A minibinder against hydrogenase maturation protease

The binder covered a mostly helical surface of an archaeal hydrogenase maturation protease, where hydrophobic side chains lay among glutamates and neighbouring loops. It was a 63-residue minibinder with an arginine-rich leading loop and two helices. All structures and effects on binding described here were computed, not measured.

Target sequence: MGNINNILKQTIKSGLDARLYHTLRQWVNGYSLLLIYGLGEVLRGDDALGIYIAESLKRKSLPKTLIHSGKTPEELFELVEELYPSHLLIIDAIHSNTLMEGEILFLKEVSEIPTSTFSTHTIPLSQILKLLTEIHPVKTAVIGVTASTSEIGTEISQKVKNSSNILLSTIVEVLESFRGRGRTAGEHPL

Starting binder sequence: RRRRRRRRRRRRRRRRSRALVRRVEPMAAEILEDYIAKHGVNEDAISLLEILAKIVRRVRRLA

Backbone model:
């Protein structure tokens, strides 16, 4: 276990989620190519957050990272086959009857992905990702932000947008910590 | 199409598709059946069917 106080200082100081920073950094460590896929639909309230984060990430030049987004996960199968990523990270809204809105959940393995509804229309993301990993073995995780029910034609609520911005900043800081580590790029961040 | 690229793609498809077809088709069917059992037939079920059908066709084409 590294120096937890330094990790907490970095994440709190930057408006980051300290637990997410540590967990994501451990999960992605050693990656050769990370594919980030933002799931959602614009103008569908909180269910646009995955697209919002992906579009923001596209404007960053992140090391060994490719960013895509879409309404349905169909594109994932083509992308994974074409790109052969070592890691696949899905960003999406989570609809839960038991969690407060604006919570950030990191589901590190496909087996940990609940049957909860992601984004809109109750598409069973966990079962789709199990199918994907059967076809293409790739280390897969989902980061979700818990959301309210979304109405057509609405924007992301302020509370969910705040959490989405924390998530966005955390992803950027984690991935940037692997830049500039010389010949072994990011293996020993601290 | 360049000869070297065609041979590499054919080799990858052949190794994957034969092993995968027997596993993937029942998984796709179960996903759709589970969805319909919980939510009934609706526009989302049709969209899911279309997605699953495209995935299965991709796997079959590699055979």
């Amino acid at each position: 276990m590294g120096n937890i106080n330094n990790i907490l200082k970095q994440t709190i100081k930057s408006g980051l989620d300290a637990r997410l920073y540590h967990t994501l950094r451990q999960w992605v460590n050693g990656y050769s190519l990370l594919l980030i896929y933002g799931l959602g639909e614009v103008l569908r309230g909180d269910d646009a957050l995955g697209i919002y984060i992906a579009e923001s990430l596209k404007r960053k030049s992140l090391p060994k990272t490719l960013i895509h987004s879409g309404k349905t996960p169909e594109e994932l199968f083509e992308l994974v086959e074409e790109l052969y990523p070592s890691h696949l990270l899905i960003i999406d809204a989570i609809h839960s009857n038991t969690l407060m809105e604006g919570e950030i959940l990191f589901l590190k393995e496909v087996s940990e992905i609940p049957t909860s509804t992601f984004s809109t229309h109750t598409i069973p993301l966990s079962q789709i990702l199990k199918l994907l990993t059967e076809i293409h073995p790739v280390k897969t995780a989902v980061i979700g932000v818990t959301a309210s029910t979304s109405e057509i034609g609405t924007e992301i609520s302020q509370k969910v947008k705040n959490s989405s911005n924390i998530l966005l900043s955390t992803i950027v800081e984690v991935l940037e910590s692997f830049r500039g580590r010389g010949r072994t790029a990011g293996e020993h961040p601290l | 199409r360049r000869r070297r690229r065609r041979r590499r793609r054919r080799r990858r498809r052949r190794r994957r598709s034969r092993a995968l077809v027997r596993r993937v088709e029942p998984m796709a069917a179960e996903i759709l059946e589970d969805y319909i059992a919980k939510h009934g037939v609706n526009e989302d079920a049709i969209s899911l069917l279309e997605i699953l059908a495209k995935i299965v066709r991709r796997v079959r084409r590699l055979a």

In the starting model, the binder's first helix laid V24, M27 and I31 against target L131, while its second helix placed I55 on target F77 and L131. Binder R23, K54 and R58 formed salt bridges with target glutamates.

Round 1. With R23->G/K54->I, predicted binding got worse. Binder R23 had paired with target E134, and binder K54 with target E74, but the variant could not be placed reliably on the target. Removing a salt bridge from each helix was a likely cause, and glycine may also have loosened the first helix.

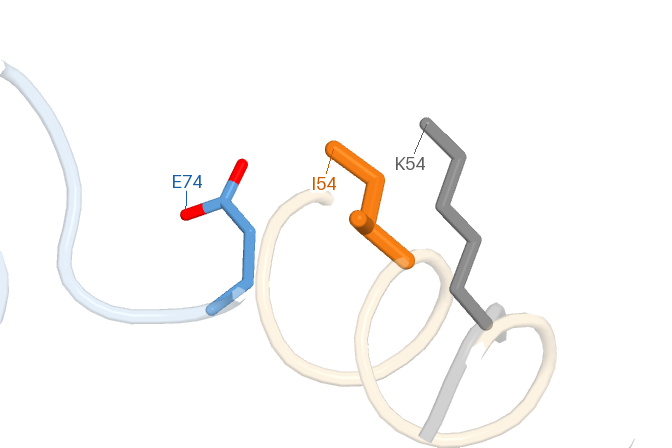
K54->I is shown beside target E74, with the old side chain gray, the new one orange and the target's residues blue. Each close-up shows one of several predicted models, with close polar atoms joined by dashes; the discussion ignores those that don't recur across predictions.

Round 2. Scoring placed R12->V/K54->Y about level with the starting design in predicted binding. Loop position 12 had no consistent contact with either side chain. Binder Y54 traded the salt bridge to target E74 for a hydrogen bond to target E78, which lost its bridge to binder R58. The new bond may have offset those losses, but the variant was not kept.

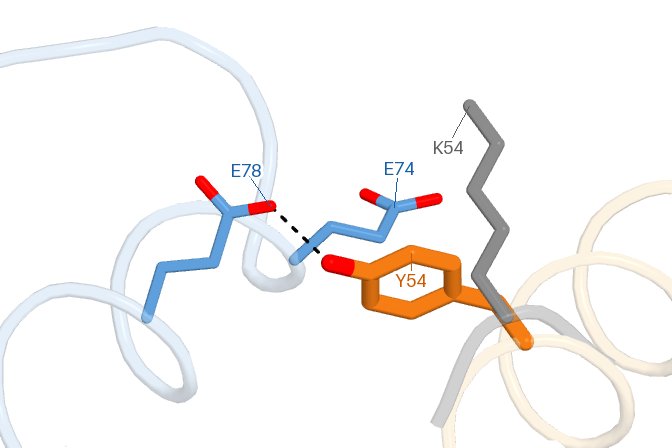
K54->Y is shown with target E74 and E78.

Round 3. Set against the starting design, R23->K/V24->A was predicted to be the inferior binder. Binder R23 had bridged to target E134 and binder V24 had rested on target L131 and I135; afterwards, no dependable arrangement emerged. Lysine preserved the charge, so its shorter reach or alanine's smaller hydrophobic surface could have been responsible.

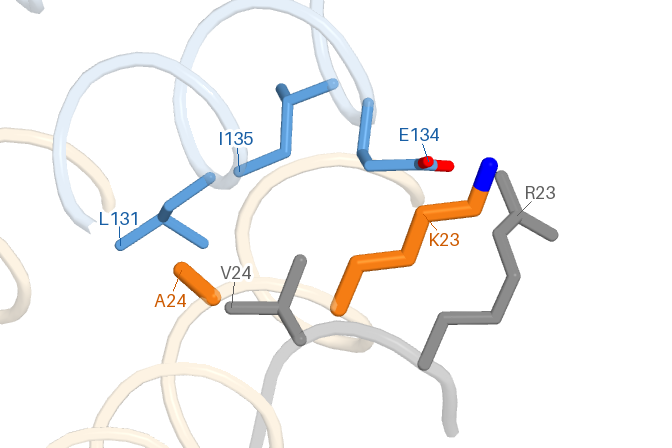
R23->K/V24->A is shown with target L131, E134 and I135.

Round 4. The binder with R16->K/V24->A/I51->E/I55->T was expected to bind far less avidly than the starting design. The original residues had supplied hydrogen bonds from the loop and packing from both helices, including binder I51 against target T72 and E74. The variant's position was uncertain. Plausibly it had shed too much hydrophobic surface while bringing a negative charge near target E74, though no single substitution could be blamed.

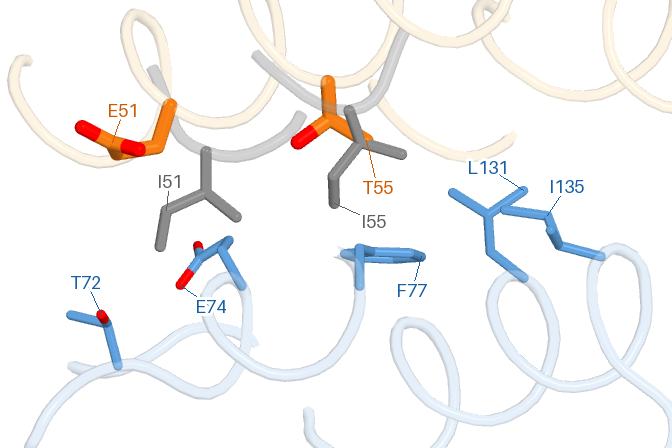
I51->E/I55->T is shown with target T72, E74, F77, L131 and I135.

Round 5. What V24->F did to predicted binding was reduce it. Valine had fitted against target L131 and I135, whereas phenylalanine left the complex without a trustworthy model. The ring was probably too bulky for this spot on the first helix, and the starting design remained the best design so far.

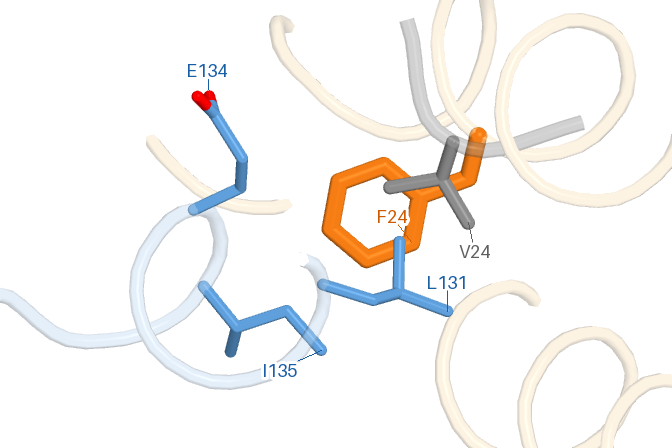
V24->F is shown with target L131, E134 and I135.

Round 6. When it came to R9->K/R16->F, predicted binding got far better. Loop position 9 had no lasting contact before or after. Binder R16 had hydrogen-bonded to target H136 and the backbone of target I135; phenylalanine instead packed against both, and binder R58 gained packing on target E81. An aromatic ring covering the edge of the hydrophobic patch seemed the likelier explanation, although it was not tested alone. Both substitutions were carried forward.

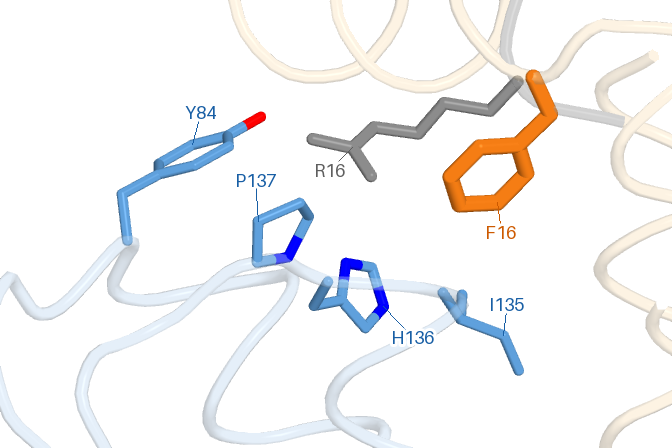
R16->F is shown with target Y84, I135, H136 and P137.

Round 7. Computed binding for V21->L fell below that of the best design so far. Neither side chain at this first-helix position steadily touched the target, yet binder F16 lost its contact with target I135, and binder M27 its contact with target K130. Leucine may have shifted its neighbours and disturbed the interface indirectly.

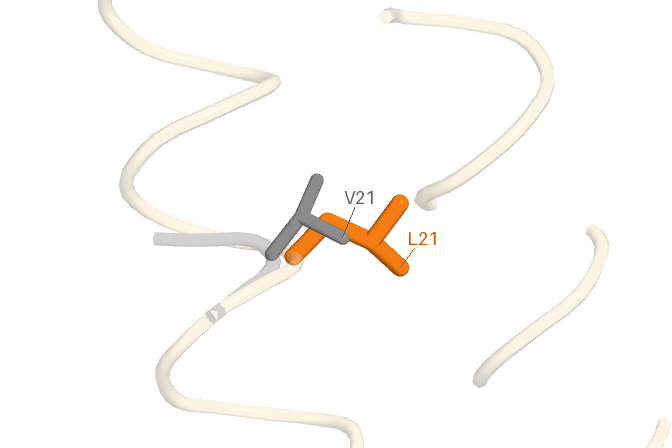
V21->L is shown with no target residue near enough to draw.

Round 8. Compared with the best design so far, R12->L/F16->I/L48->Y/I51->R was far inferior in modelled binding. Binder F16 had covered target I135 and H136, while binder L48 and I51 had met target P124 and E74, respectively; position 12 had no regular partner. No convincing placement remained. Losing the loop's ring or crowding the second helix could have contributed, but the effects could not be separated.

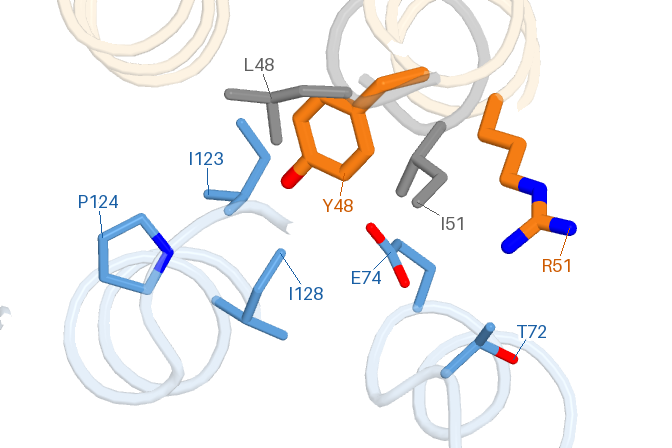
L48->Y/I51->R is shown with target T72, E74, I123, P124 and I128.

Round 9. The binder with I55->V was expected to bind more avidly than the best design so far. Isoleucine had reached target F77 and L131, whereas valine, one carbon smaller, kept only F77. A lost contact did not explain the gain, though the second helix may have seated more comfortably. V55 was retained.

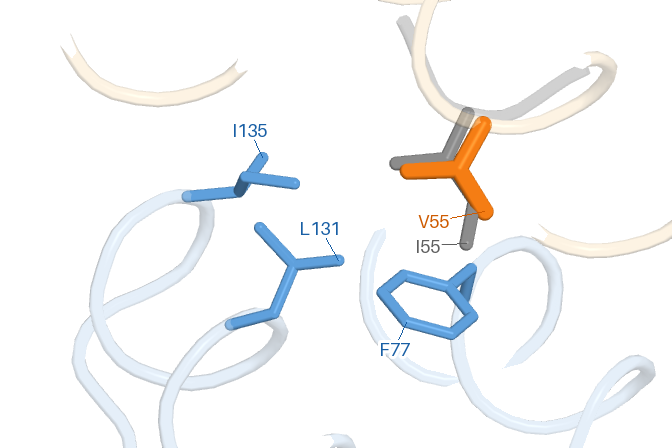
I55->V is shown with target F77, L131 and I135.

Round 10. R58->K did essentially nothing to predicted binding. Like arginine, lysine lay against target E81 and formed a salt bridge with it, suggesting that either long, positive side chain suited this part of the second helix. R58 stayed.

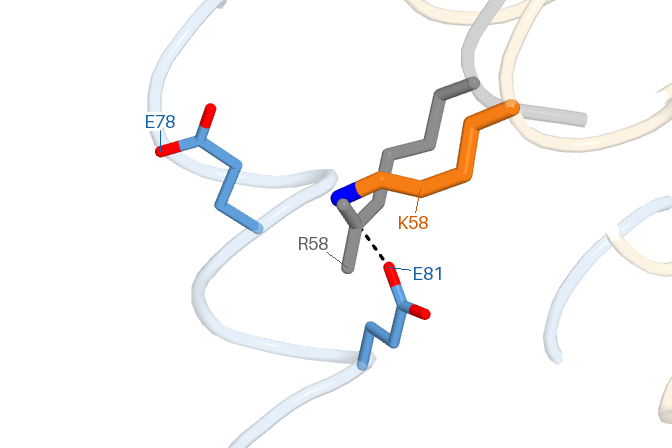
R58->K is shown with target E78 and E81.

Round 11. With R58->Y, modelled binding got far worse. Tyrosine still leaned on target E81 but could not form the salt bridge, and a new contact between binder V55 and target L131 evidently did not compensate. Together with the lysine result, this pointed to charge as the important property at position 58.

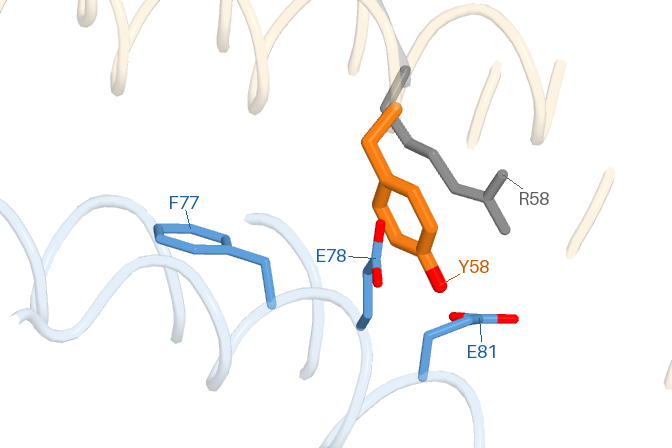
R58->Y is shown with target F77, E78 and E81.

Round 12. Scoring put Y35->F/I51->F below the best design so far in predicted binding. Position 35, on the first helix, kept its packing against target T122 without the hydroxyl. Binder F51 retained contact with target E74 and added target F77, but binder F16 came away from target I135. That distant loss may have outweighed the new aromatic contact.

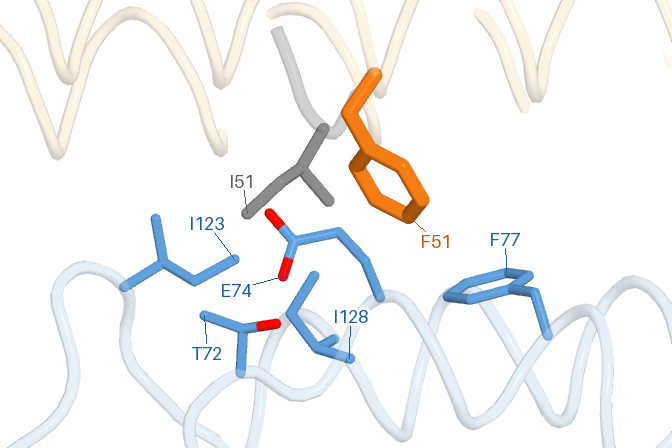
I51->F is shown with target T72, E74, F77, I123 and I128.

Round 13. Set against the best design so far, R11->P/Y35->F/L49->G/I51->F was predicted to be the superior binder. Binder F35 and F51 made the same contacts as in round 12, now without F16 losing target I135. The difference therefore lay in loop P11, second-helix G49 or both, although neither position steadily touched the target before or after. Proline restricts a backbone and glycine frees it, so the binder may have adjusted to accommodate the rings. All four substitutions were kept.

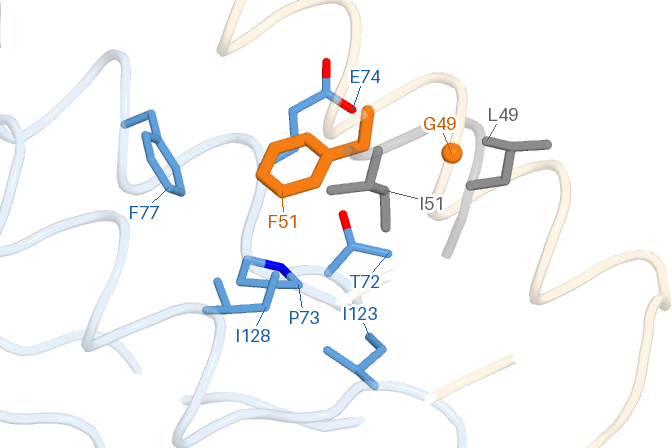
L49->G/I51->F is shown with target residues including P73, E74 and F77.

Round 14. The binder with D34->N/F51->Y was expected to bind less avidly than the best design so far. On the first helix, N34 preserved the hydrogen bond to target Q127. Binder Y51 kept its packing on target E74 and F77 and added hydrogen bonds to the backbone of target P73 and E74. The contacts alone did not explain the decline; burying a hydroxyl or removing the aspartate's charge may have carried a cost.

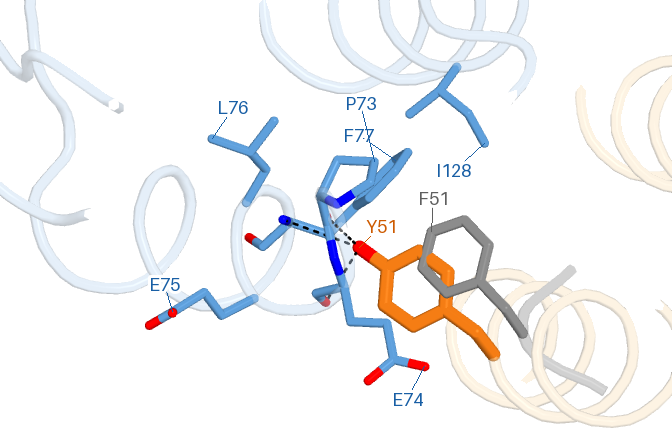
F51->Y is shown with target residues including P73, E74 and F77.

Round 15. What R1->S/L20->E/D44->E/L62->A did to predicted binding was reduce it sharply. Loop position 1 remained without a steady partner. On the second helix, E44 turned a glancing contact with target T122 into packing and a hydrogen bond, while A62 lost a faint touch on target E81. On the first, E20 gave up leucine's packing against target E134, and V24 lost target L131. Repulsion between binder E20 and target E134 was a plausible cause, though it was not isolated.

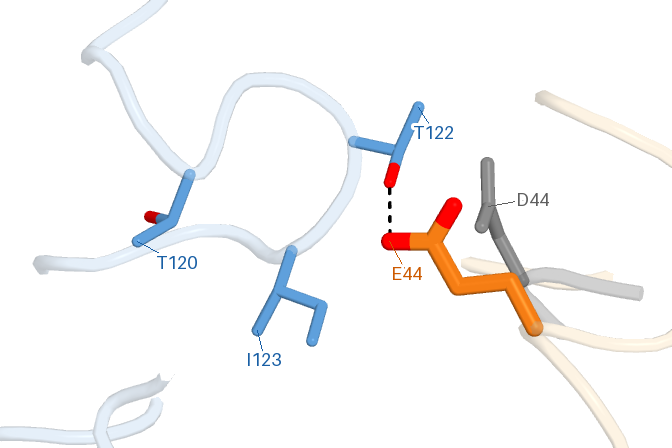
D44->E is shown with target T120, T122 and I123.

The best design overall came from round 13. It carried R9->K/R11->P/R16->F/Y35->F/L49->G/I51->F/I55->V and was predicted to bind far better than the start.

Final binder sequence: RRRRRRRRKRPRRRRFSRALVRRVEPMAAEILEDFIAKHGVNEDAISLGEFLAKVVRRVRRLA

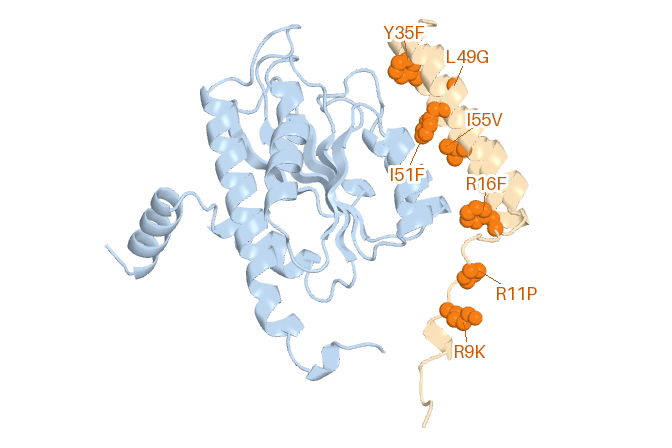
The final complex is shown with the target pale blue, the binder pale orange and side chains differing from the start as orange spheres.

The predictions favored a hydrophobic centre, with binder V24, M27, I31 and V59 covering the patch around target L131 and I135, and binder L20 lying against target E134. Size mattered: valine was preferred to phenylalanine at binder position 24 and to isoleucine at 55. Phenylalanine appeared to suit binder position 16, against target I135 and H136. Binder F35 on target T122 and binder F51 on target E74 and F77 belonged to an improvement only when P11 and G49 came with them.

Around that centre, the predictions favored positive side chains at binder positions 23, 54 and 58, facing target E134, E74 and E81, respectively, and the best design kept binder D34 hydrogen-bonded to target Q127. The case for charge was clearest at 58, where lysine also served, while 54 tolerated tyrosine in one pairing. The predictions argued against removing the charge at 58 or enlarging 21 or 24 and, less certainly, against alanine at 24, an acid at 20 or polar side chains at 51.